Interviewer: The target is a DUF6265 domain-containing protein from Pseudomonadota.

Target sequence: MKARVSVIAAAVLLSLSLSVKAHAGDLPDWLTGEWRQDRGDRWDEEVWTLPRGGMMIGVGRAGRGDSLRSWEVMRIVRAADGTLTFHGAPEGGPATVFPLVGQGVREISFANPDHDYPQRIRYWREGRLLMAETSKMDGSAAQSWTYSPAGE

Starting minibinder: MNNRYEDKYSEAEEDIIIEQFKAILRKLSPADRQAYLAQFQAEHPDDKQAIVALREAIEMVDAEE

Computed backbone of the complex, before any changes:
Amino acid sequence: MKARVSVIAAAVLLSLSLSVKAHAGDLPDWLTGEWRQDRGDRWDEEVWTLPRGGMMIGVGRAGRGDSLRSWEVMRIVRAADGTLTFHGAPEGGPATVFPLVGQGVREISFANPDHDYPQRIRYWREGRLLMAETSKMDGSAAQSWTYSPAGE
Amino acid sequence: MNNRYEDKYSEAEEDIIIEQFKAILRKLSPADRQAYLAQFQAEHPDDKQAIVALREAIEMVDAEE
């Protein structure tokens, strides 16, 4: 009973017609630096390395006065095929991966519709400022940050 | 950015919640503060923002002593 193996292979090929592709892009060198937002005794900060070796490495912290609320390690990675992904690892835990979904001159967006929150991550510049936003895919439940360069 | 959960409370509401927690915690021993946190987590497991606020309030009150 070895007939019809070729029919199975054809059916398998038809089932592989759908794929999700991450966008190709350039590492956002304008994100590099030390960034801080202070509102009263609340503070948020991010530090990003210059692009090197297909990667930018970032850290984030948030707190109040001398008390730490949270921290995160982040990476933006350019794969061999040219696609960009954002990796967020809250408090040293497992990373969530957000593929690139849009890029402009000084703007970049990543999204993962399978994550519960956030689903979208945006960074952009406004003059000297670094702006950041997280949200759901439809833009609801948005949280935002307005960062100044540290040491100014 | 610290993007672990969707916020249920504004910053102003969170500040009020933190001060309310601190008032309760000042009346408790350090061991009872940890028990209060454990009970709060068991009763409100989906209110992640409030759990974080309670942990922060415990740090603040412990530092007062």
């Amino acid at each position: 009973m070895k007939a019809r193996v070729s029919v199975i292979a054809a059916a398998v090929l038809l089932s592989l017609s759908l794929s999700v592709k991450a966008h190709a892009g350039d590492l956002p060198d304008w994100l590099t630096g030390e960034w801080r937002q202070d509102r009263g005794d609340r503070w948020d900060e991010e530090v990003w390395t210059l692009p090197r070796g297909g990667m930018m490495i970032g850290v984030g912290r948030a707190g109040r006065g001398d008390s730490l609320r949270s921290w995160e390690v982040m990476r933006i990675v350019r794969a061999a095929d040219g696609t960009l992904t954002f990796h967020g690892a809250p408090e040293g835990g497992p990373a969530t991966v957000f593929p690139l979904v849009g890029q402009g001159v000084r703007e970049i967006s990543f999204a993962n519709p399978d994550h519960d929150y956030p689903q979208r991550i945006r960074y952009w510049r406004e003059g000297r400022l670094l702006m950041a936003e997280t949200s759901k895919m439809d833009g609801s439940a948005a949280q935002s940050w307005t960062y100044s360069p540290a040491g100014e | 950015m610290n993007n672990r959960y969707e916020d249920k409370y504004s910053e102003a509401e969170e500040d009020i919640i933190i001060e309310q927690f601190k008032a309760i915690l000042r009346k408790l021993s350090p061991a009872d503060r940890q028990a209060y946190l454990a009970q709060f987590q068991a009763e409100h497991p989906d209110d992640k923002q409030a759990i974080v606020a309670l942990r922060e309030a415990i740090e603040m009150v412990d530092a007062e002593e």

None of these binders has been made or tested, so all structures and binding effects are predictions.

The first round changes binder asparagine 2 to glutamate and glutamate 6 to proline. What happens?

Designer: The modelled interaction gets weaker. In the binder's N-terminal loop, Asn2 only grazes the target, while Glu6 rests against target Tyr117 and Ala141 and forms a salt bridge with Lys136. The variant has no reliable placement, and neither mutation can be blamed alone. The starting design remains the template, the best version so far, on which each round builds.

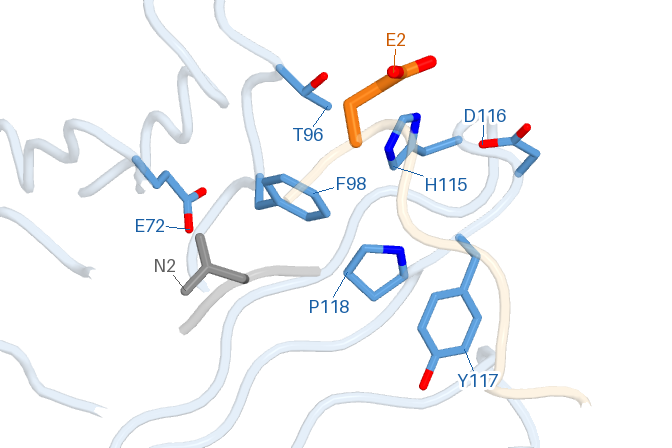
Asparagine 2 to glutamate, overlaid on the earlier pose near target Glu72 and Tyr117, with the old side chain gray, the new one orange and target residues blue. The close-ups each come from a single predicted structure, whose polar contacts are dashed; only those that persist from model to model count as bonds in the text.

Interviewer: What about methionine 1 to proline, at the tip of that loop?

Designer: It is predicted to be harmful, so Met1 stays. Its side chain lies among target Ile121, Tyr123, Ala132, Thr134 and Trp145, and its backbone hydrogen-bonds to Glu46. Proline yields no dependable pose. Its short, rigid ring probably cannot reach across that largely hydrophobic surface.

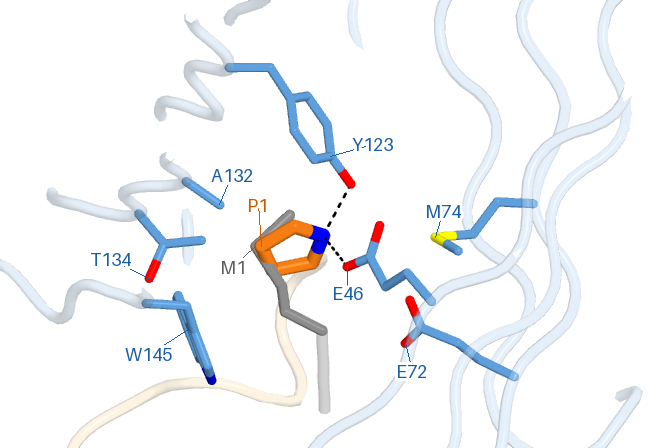
Methionine 1 to proline, with target Glu46, Tyr123 and Trp145.

Interviewer: And asparagine 3 to leucine, in the same loop?

Designer: The modelled interaction gets stronger, and this becomes the template. Asn3 only brushes the target. Leu3 settles against target Glu72, Met74, Phe86, Gly88 and Ile121, with a backbone hydrogen bond to Glu72. Binder Met1 also gains contact with target Phe86 and a backbone hydrogen bond to Tyr147. Leucine likely suits this mostly nonpolar patch because it is easier to bury than an amide.

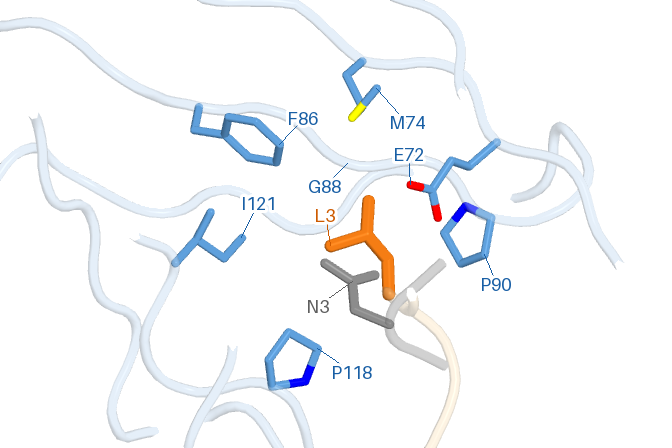
Asparagine 3 to leucine, with target Glu72, Met74, Phe86 and Ile121.

Interviewer: Next come arginine 4 to tyrosine in the loop and valine 52 to glutamine in helix 3.

Designer: Together they are predicted to be very harmful, and both are dropped. Arg4 lies against target Pro90, close to the like charge of Arg69, which binder Val52 touches. The variant cannot be placed with confidence, so the contacts do not reveal the cause.

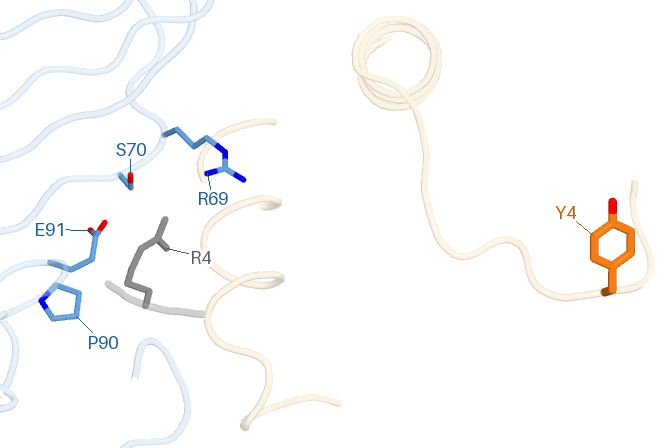
Arginine 4 to tyrosine, overlaid on the earlier pose near target Arg69, Pro90 and Glu91.

Interviewer: How does leucine 3 to lysine fare?

Designer: The modelled interaction weakens, and Leu3 stays. No convincing pose emerges. Although target Glu72 is nearby, I infer that burying a charge beside its neighbours Met74, Phe86 and Ile121 costs more than a salt bridge could repay.

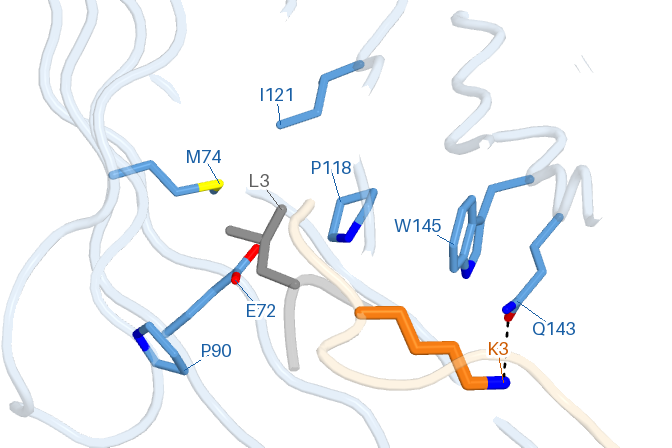
Leucine 3 to lysine, with target Glu72, Met74 and Ile121.

Interviewer: Suppose leucine 3 to lysine comes with glutamate 6 to methionine?

Designer: The modelled interaction gets much weaker, so the template stands. Again there is no trustworthy pose. The drop exceeds that for lysine alone, suggesting that in this background methionine is a poor substitute for Glu6, which pairs with target Lys136.

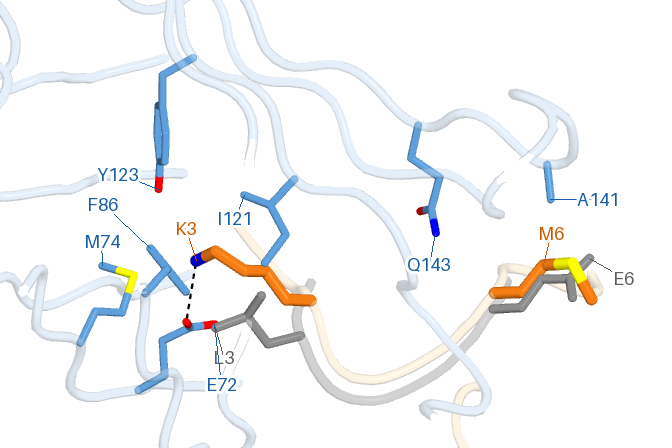
Leucine 3 to lysine and glutamate 6 to methionine, with target Glu72, Phe86 and Ala141.

Interviewer: What does methionine 60 to aspartate do in helix 3?

Designer: It is predicted to be very harmful and is discarded. Met60 leans on target Arg64 and Ser67. An acid beside arginine might look attractive, yet the variant finds no settled position. Aspartate may be too short to replace that packing, and it is also less favorable in a helix.

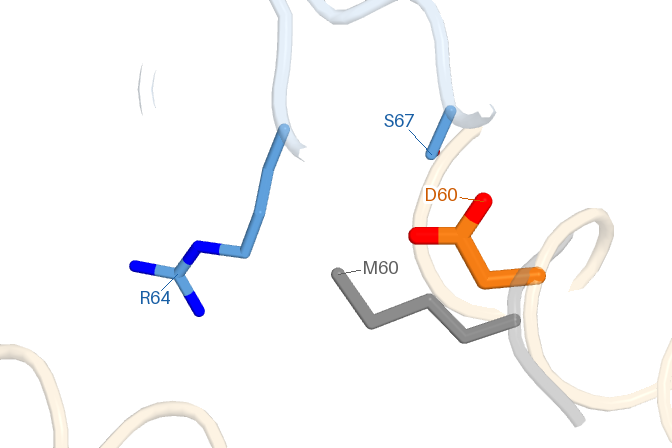
Methionine 60 to aspartate, overlaid on the earlier pose near target Arg64 and Ser67.

Interviewer: Now methionine 1 to isoleucine, with glutamine 49 to tryptophan in helix 3?

Designer: The pair weakens the modelled interaction and is not kept. Ile1 preserves the backbone hydrogen bonds but loses target Phe86, and binder Leu3 loses target Ile121. Position 49 only skims target Arg69 either way. A shorter, branched residue may fit the loop tip less well, though this round does not isolate it.

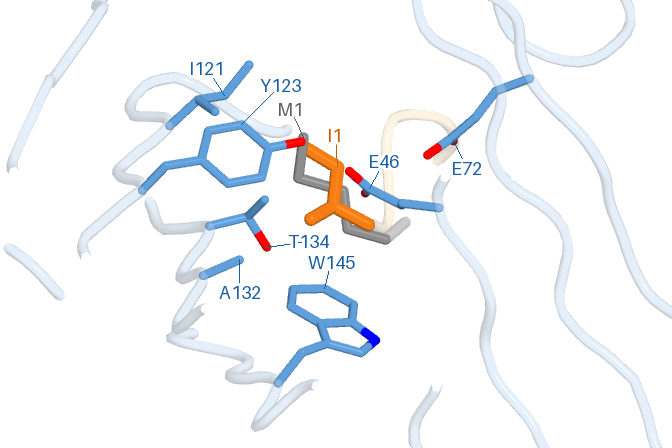
Methionine 1 to isoleucine, with target Ile121, Tyr123 and Trp145.

Interviewer: What about leucine 3 to phenylalanine and valine 52 to phenylalanine?

Designer: That combination is predicted to be harmful, so the template is unchanged. Phe3 occupies leucine's patch and reaches target Pro118, but loses the backbone hydrogen bond to Glu72. Position 52 trades target Arg69 for Glu91. The larger rings may shift the fit, and either could be responsible.

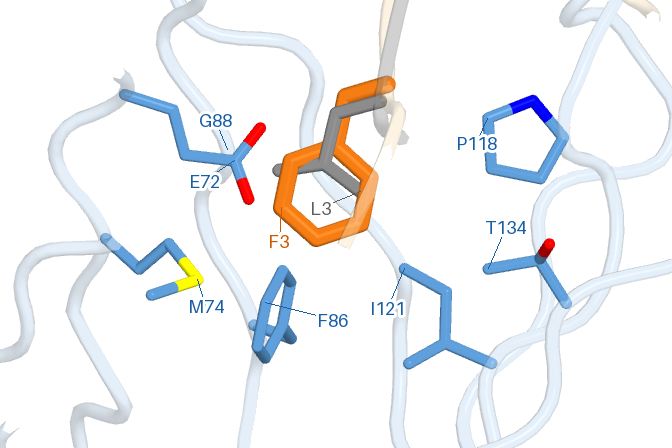
Leucine 3 to phenylalanine, with target Glu72, Phe86 and Pro118.

Interviewer: And isoleucine 18 to threonine in helix 1, with glutamate 56 to arginine in helix 3?

Designer: The modelled interaction gets weaker, and neither is retained. Position 18 gives up its faint contact with target Arg64. Arg56 meets target Arg69 more closely than Glu56 does, but binder Tyr5 and Val52 lose that arginine, and Met60 loses target Arg64. Added positive charge beside these arginines is a plausible, unseparated cause.

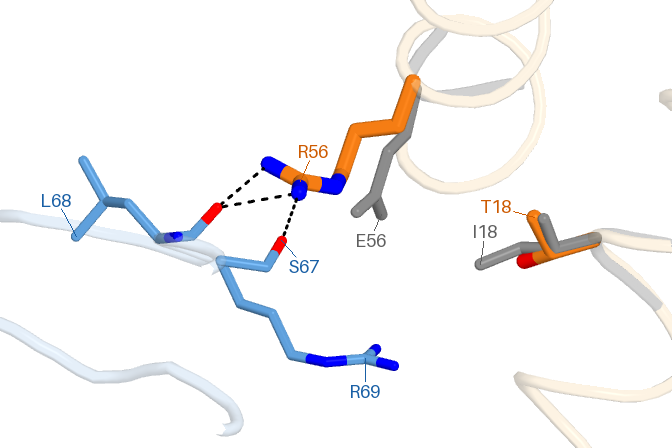
Glutamate 56 to arginine and isoleucine 18 to threonine, with the old binder overlaid on the new pose and target Ser67, Leu68 and Arg69 drawn.

Interviewer: Back in the loop, what follows from methionine 1 to asparagine and glutamate 6 to arginine?

Designer: A much weaker modelled interaction, so both are set aside. With no credible pose, I can only infer why. Asparagine offers little to the hydrophobic surface around target Trp145, and arginine puts a positive charge where Glu6 pairs with target Lys136.

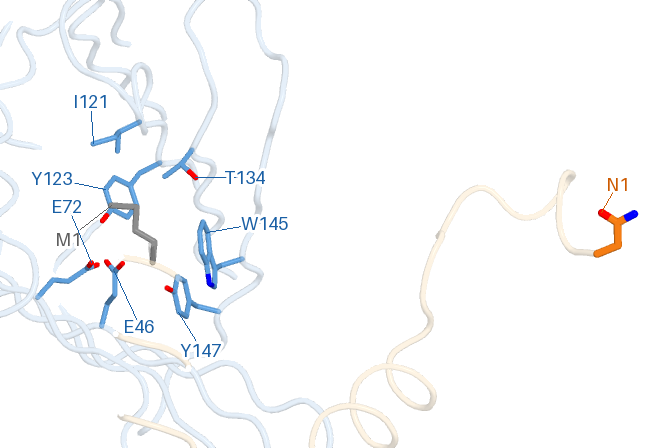
Methionine 1 to asparagine, overlaid on the earlier pose near target Glu46, Tyr123 and Trp145.

Interviewer: How about glutamate 56 to methionine?

Designer: This mutation is predicted to be helpful and enters the template. Glu56 makes only glancing contact with target Arg64, Ser67 and Arg69, whereas Met56 nestles against them. Binder Asp7 also gains a salt bridge to target Arg69, and binder Arg55 a hydrogen bond to the backbone of target Leu68. Arginine has a hydrocarbon stem, which may explain why flexible, nonpolar methionine suits this spot.

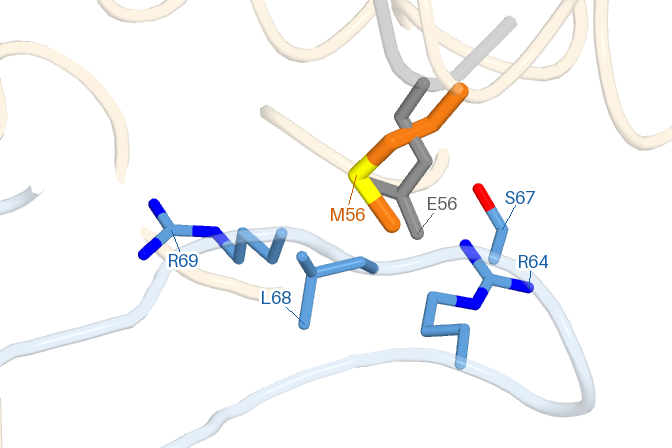
Glutamate 56 to methionine, with target Arg64, Ser67 and Arg69.

Interviewer: Next door, what does arginine 55 to aspartate do?

Designer: It is predicted to be harmless but brings no gain, so Arg55 stays. Arginine hydrogen-bonds to the backbone of target Leu68 and Arg69, while aspartate makes no lasting contact. Those bonds appear dispensable, although new packing of binder Tyr5 against target Arg69 may compensate.

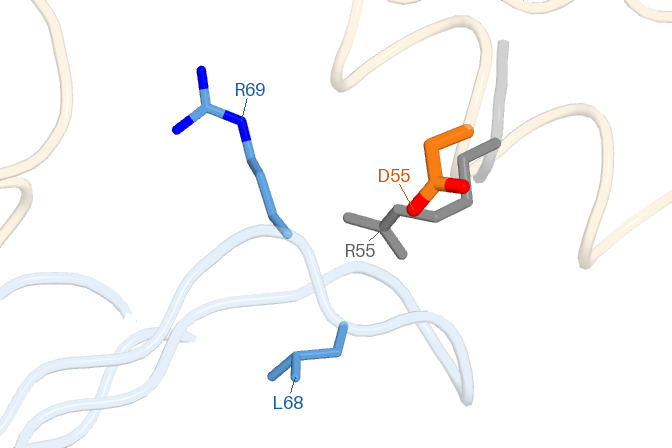
Arginine 55 to aspartate, with target Leu68 and Arg69.

Interviewer: And arginine 55 to methionine?

Designer: The modelled interaction is about the same, and the template holds. Met55 also lets go of the target backbone, suggesting a tolerant position. Both replacements lose the salt bridge from binder Glu6 to target Lys136 too, so that pairing seems inessential here.

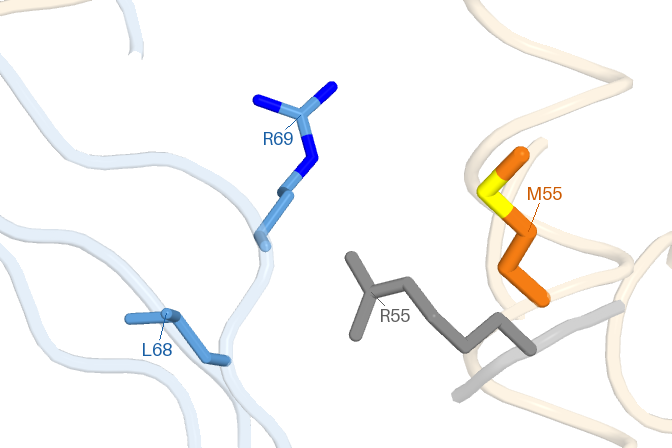
Arginine 55 to methionine, with target Leu68 and Arg69.

Interviewer: What happens with methionine 1 to arginine?

Designer: It is predicted to be very harmful, and Met1 remains. The variant has no reliable pose. Arginine has the length, but its charged end presumably sits badly among target Phe86, Ile121, Tyr123 and Trp145, where methionine packs.

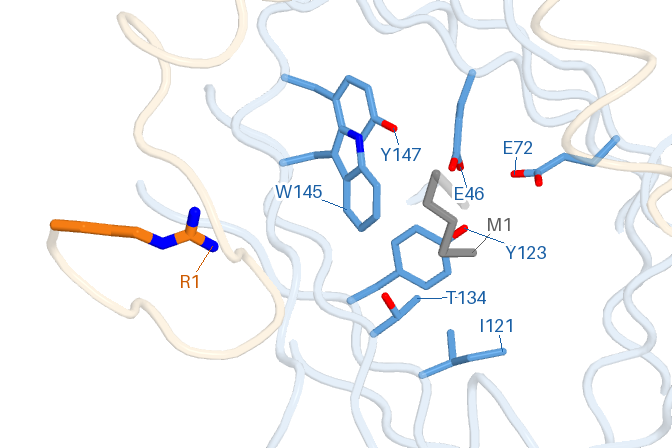
Methionine 1 to arginine, overlaid on the earlier pose near target Ile121, Tyr123 and Trp145.

Interviewer: In helix 1, how does glutamate 14 to tryptophan turn out?

Designer: The modelled interaction gets weaker, so Glu14 is kept. It forms salt bridges with target Arg42 and Arg69, while tryptophan merely rests on Arg69. Binder Glu11 switches from target Arg39 to Arg64 and Arg69, apparently without making up the loss. This position seems to need its negative charge.

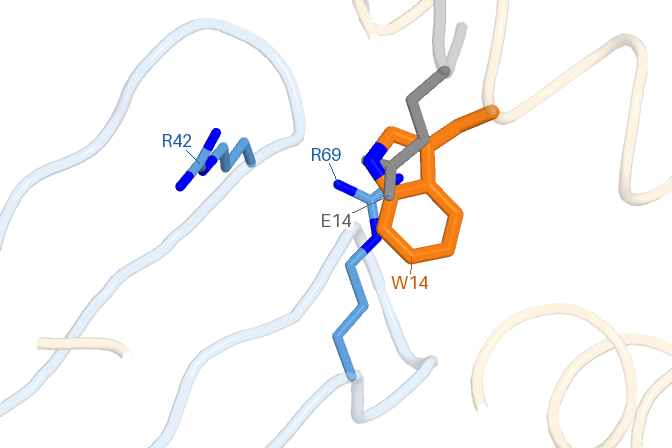
Glutamate 14 to tryptophan, with target Arg42 and Arg69.

Interviewer: Then arginine 4 to methionine, with glutamate 59 to glutamine in helix 3?

Designer: The modelled interaction strengthens, and both join the template. Met4 keeps the contacts with target Pro90 and Glu91 while removing a positive charge near Arg69. Position 59 exchanges a hydrogen bond to target Ser67 for one to the Leu68 backbone, and now lies against both residues. Binder Arg55 gains a salt bridge to target Glu91. Less repulsion and closer packing could each contribute.

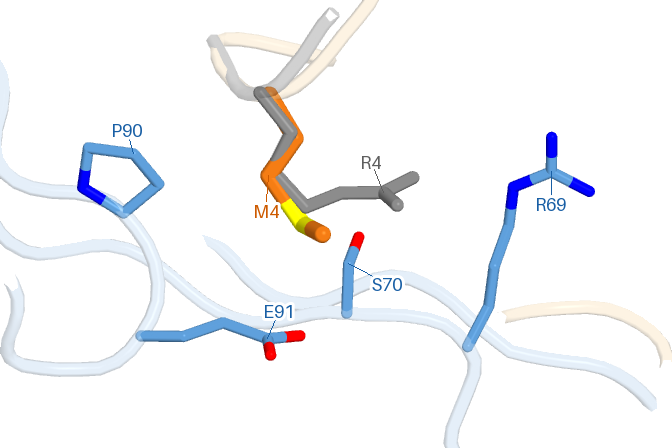
Arginine 4 to methionine, with target Arg69, Pro90 and Glu91.

Interviewer: What about aspartate 7 to lysine in the loop, with alanine 53 to leucine in helix 3?

Designer: They are predicted to be helpful together and are carried forward. Lys7 stays against target Gln143 but gives up aspartate's salt bridge to Arg69. Leu53 just reaches that arginine, where alanine has no consistent contact. Binder Asn2 gains packing and a hydrogen bond with target Gln143. That may help, but the contacts do not fully explain the gain or assign it to either mutation.

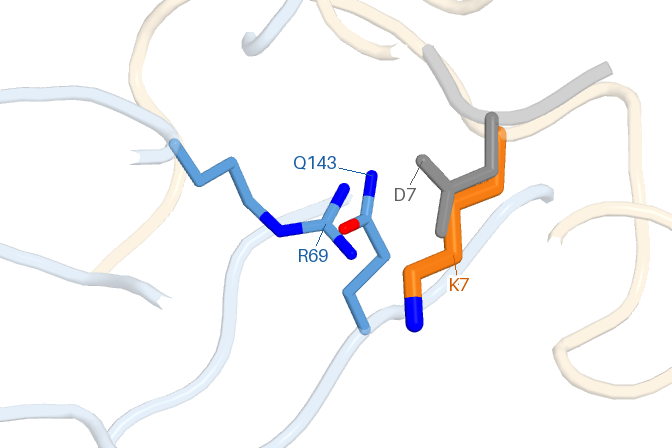
Aspartate 7 to lysine, with target Arg69 and Gln143.

Interviewer: And leucine 3 to histidine?

Designer: The modelled interaction gets far weaker, so leucine stays. His3 leaves the patch around target Met74 and Phe86 for Trp145 and loses the backbone hydrogen bond to Glu72. Binder Met1 and Asn2 lose their hydrogen bonds to target Tyr147 and Gln143, respectively. A polar ring probably fails to anchor the loop as leucine does.

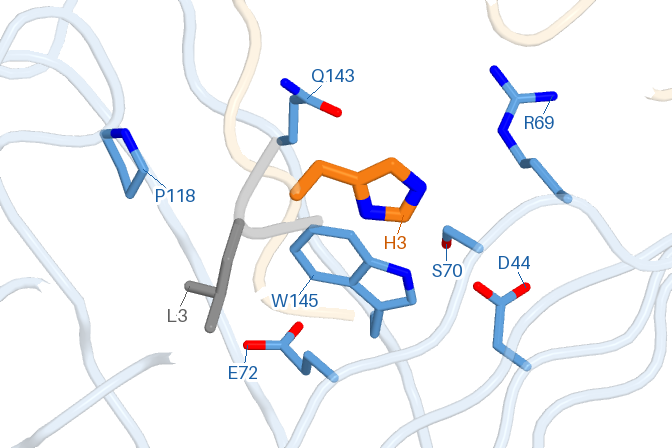
Leucine 3 to histidine, with target Glu72, Gln143 and Trp145.

Interviewer: Which design is best overall?

Designer: The template from round 18, whose modelled interaction is much stronger than the start's, with a confidently predicted interface. It carries asparagine 3 to leucine, arginine 4 to methionine, aspartate 7 to lysine, alanine 53 to leucine, glutamate 56 to methionine and glutamate 59 to glutamine.

Final sequence: MNLMYEKKYSEAEEDIIIEQFKAILRKLSPADRQAYLAQFQAEHPDDKQAIVLLRMAIQMVDAEE

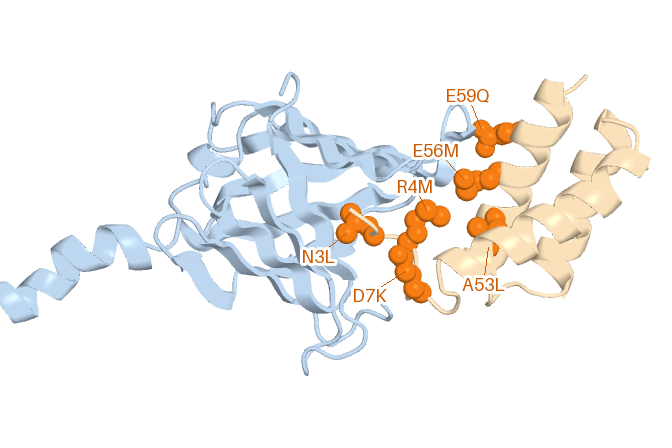
The whole final complex, with the target pale blue, the binder pale orange and side chains that differ from the start as orange spheres.

Interviewer: So what does this target want from a binder?

Designer: The predictions favor an N-terminal loop anchored by nonpolar side chains on the target's strands. Binder Met1 lies against target Phe86, Ile121, Tyr123 and Trp145, and binder Leu3 against target Met74, Phe86 and Ile121. The loop's backbone supplies the hydrogen bonds to target Glu46, Glu72 and Tyr147.

Around the target's arginines, they favor acids on helix 1 and packing from helix 3. Binder Glu11, Glu14 and Asp15 form the salt bridges, though only Glu14 is probed by mutation. Positions 56 and 60 do best with long, nonpolar methionine. Met4, Gln59, Lys7 and Leu53 have support only as pairs, and position 55 is tolerant.

The predictions argue against proline or arginine at position 1, polar or charged side chains at 3, trading the acid at 14 for tryptophan, and aspartate at 60. An opposite charge nearby on the target is not enough reason to give up a well-packed nonpolar side chain.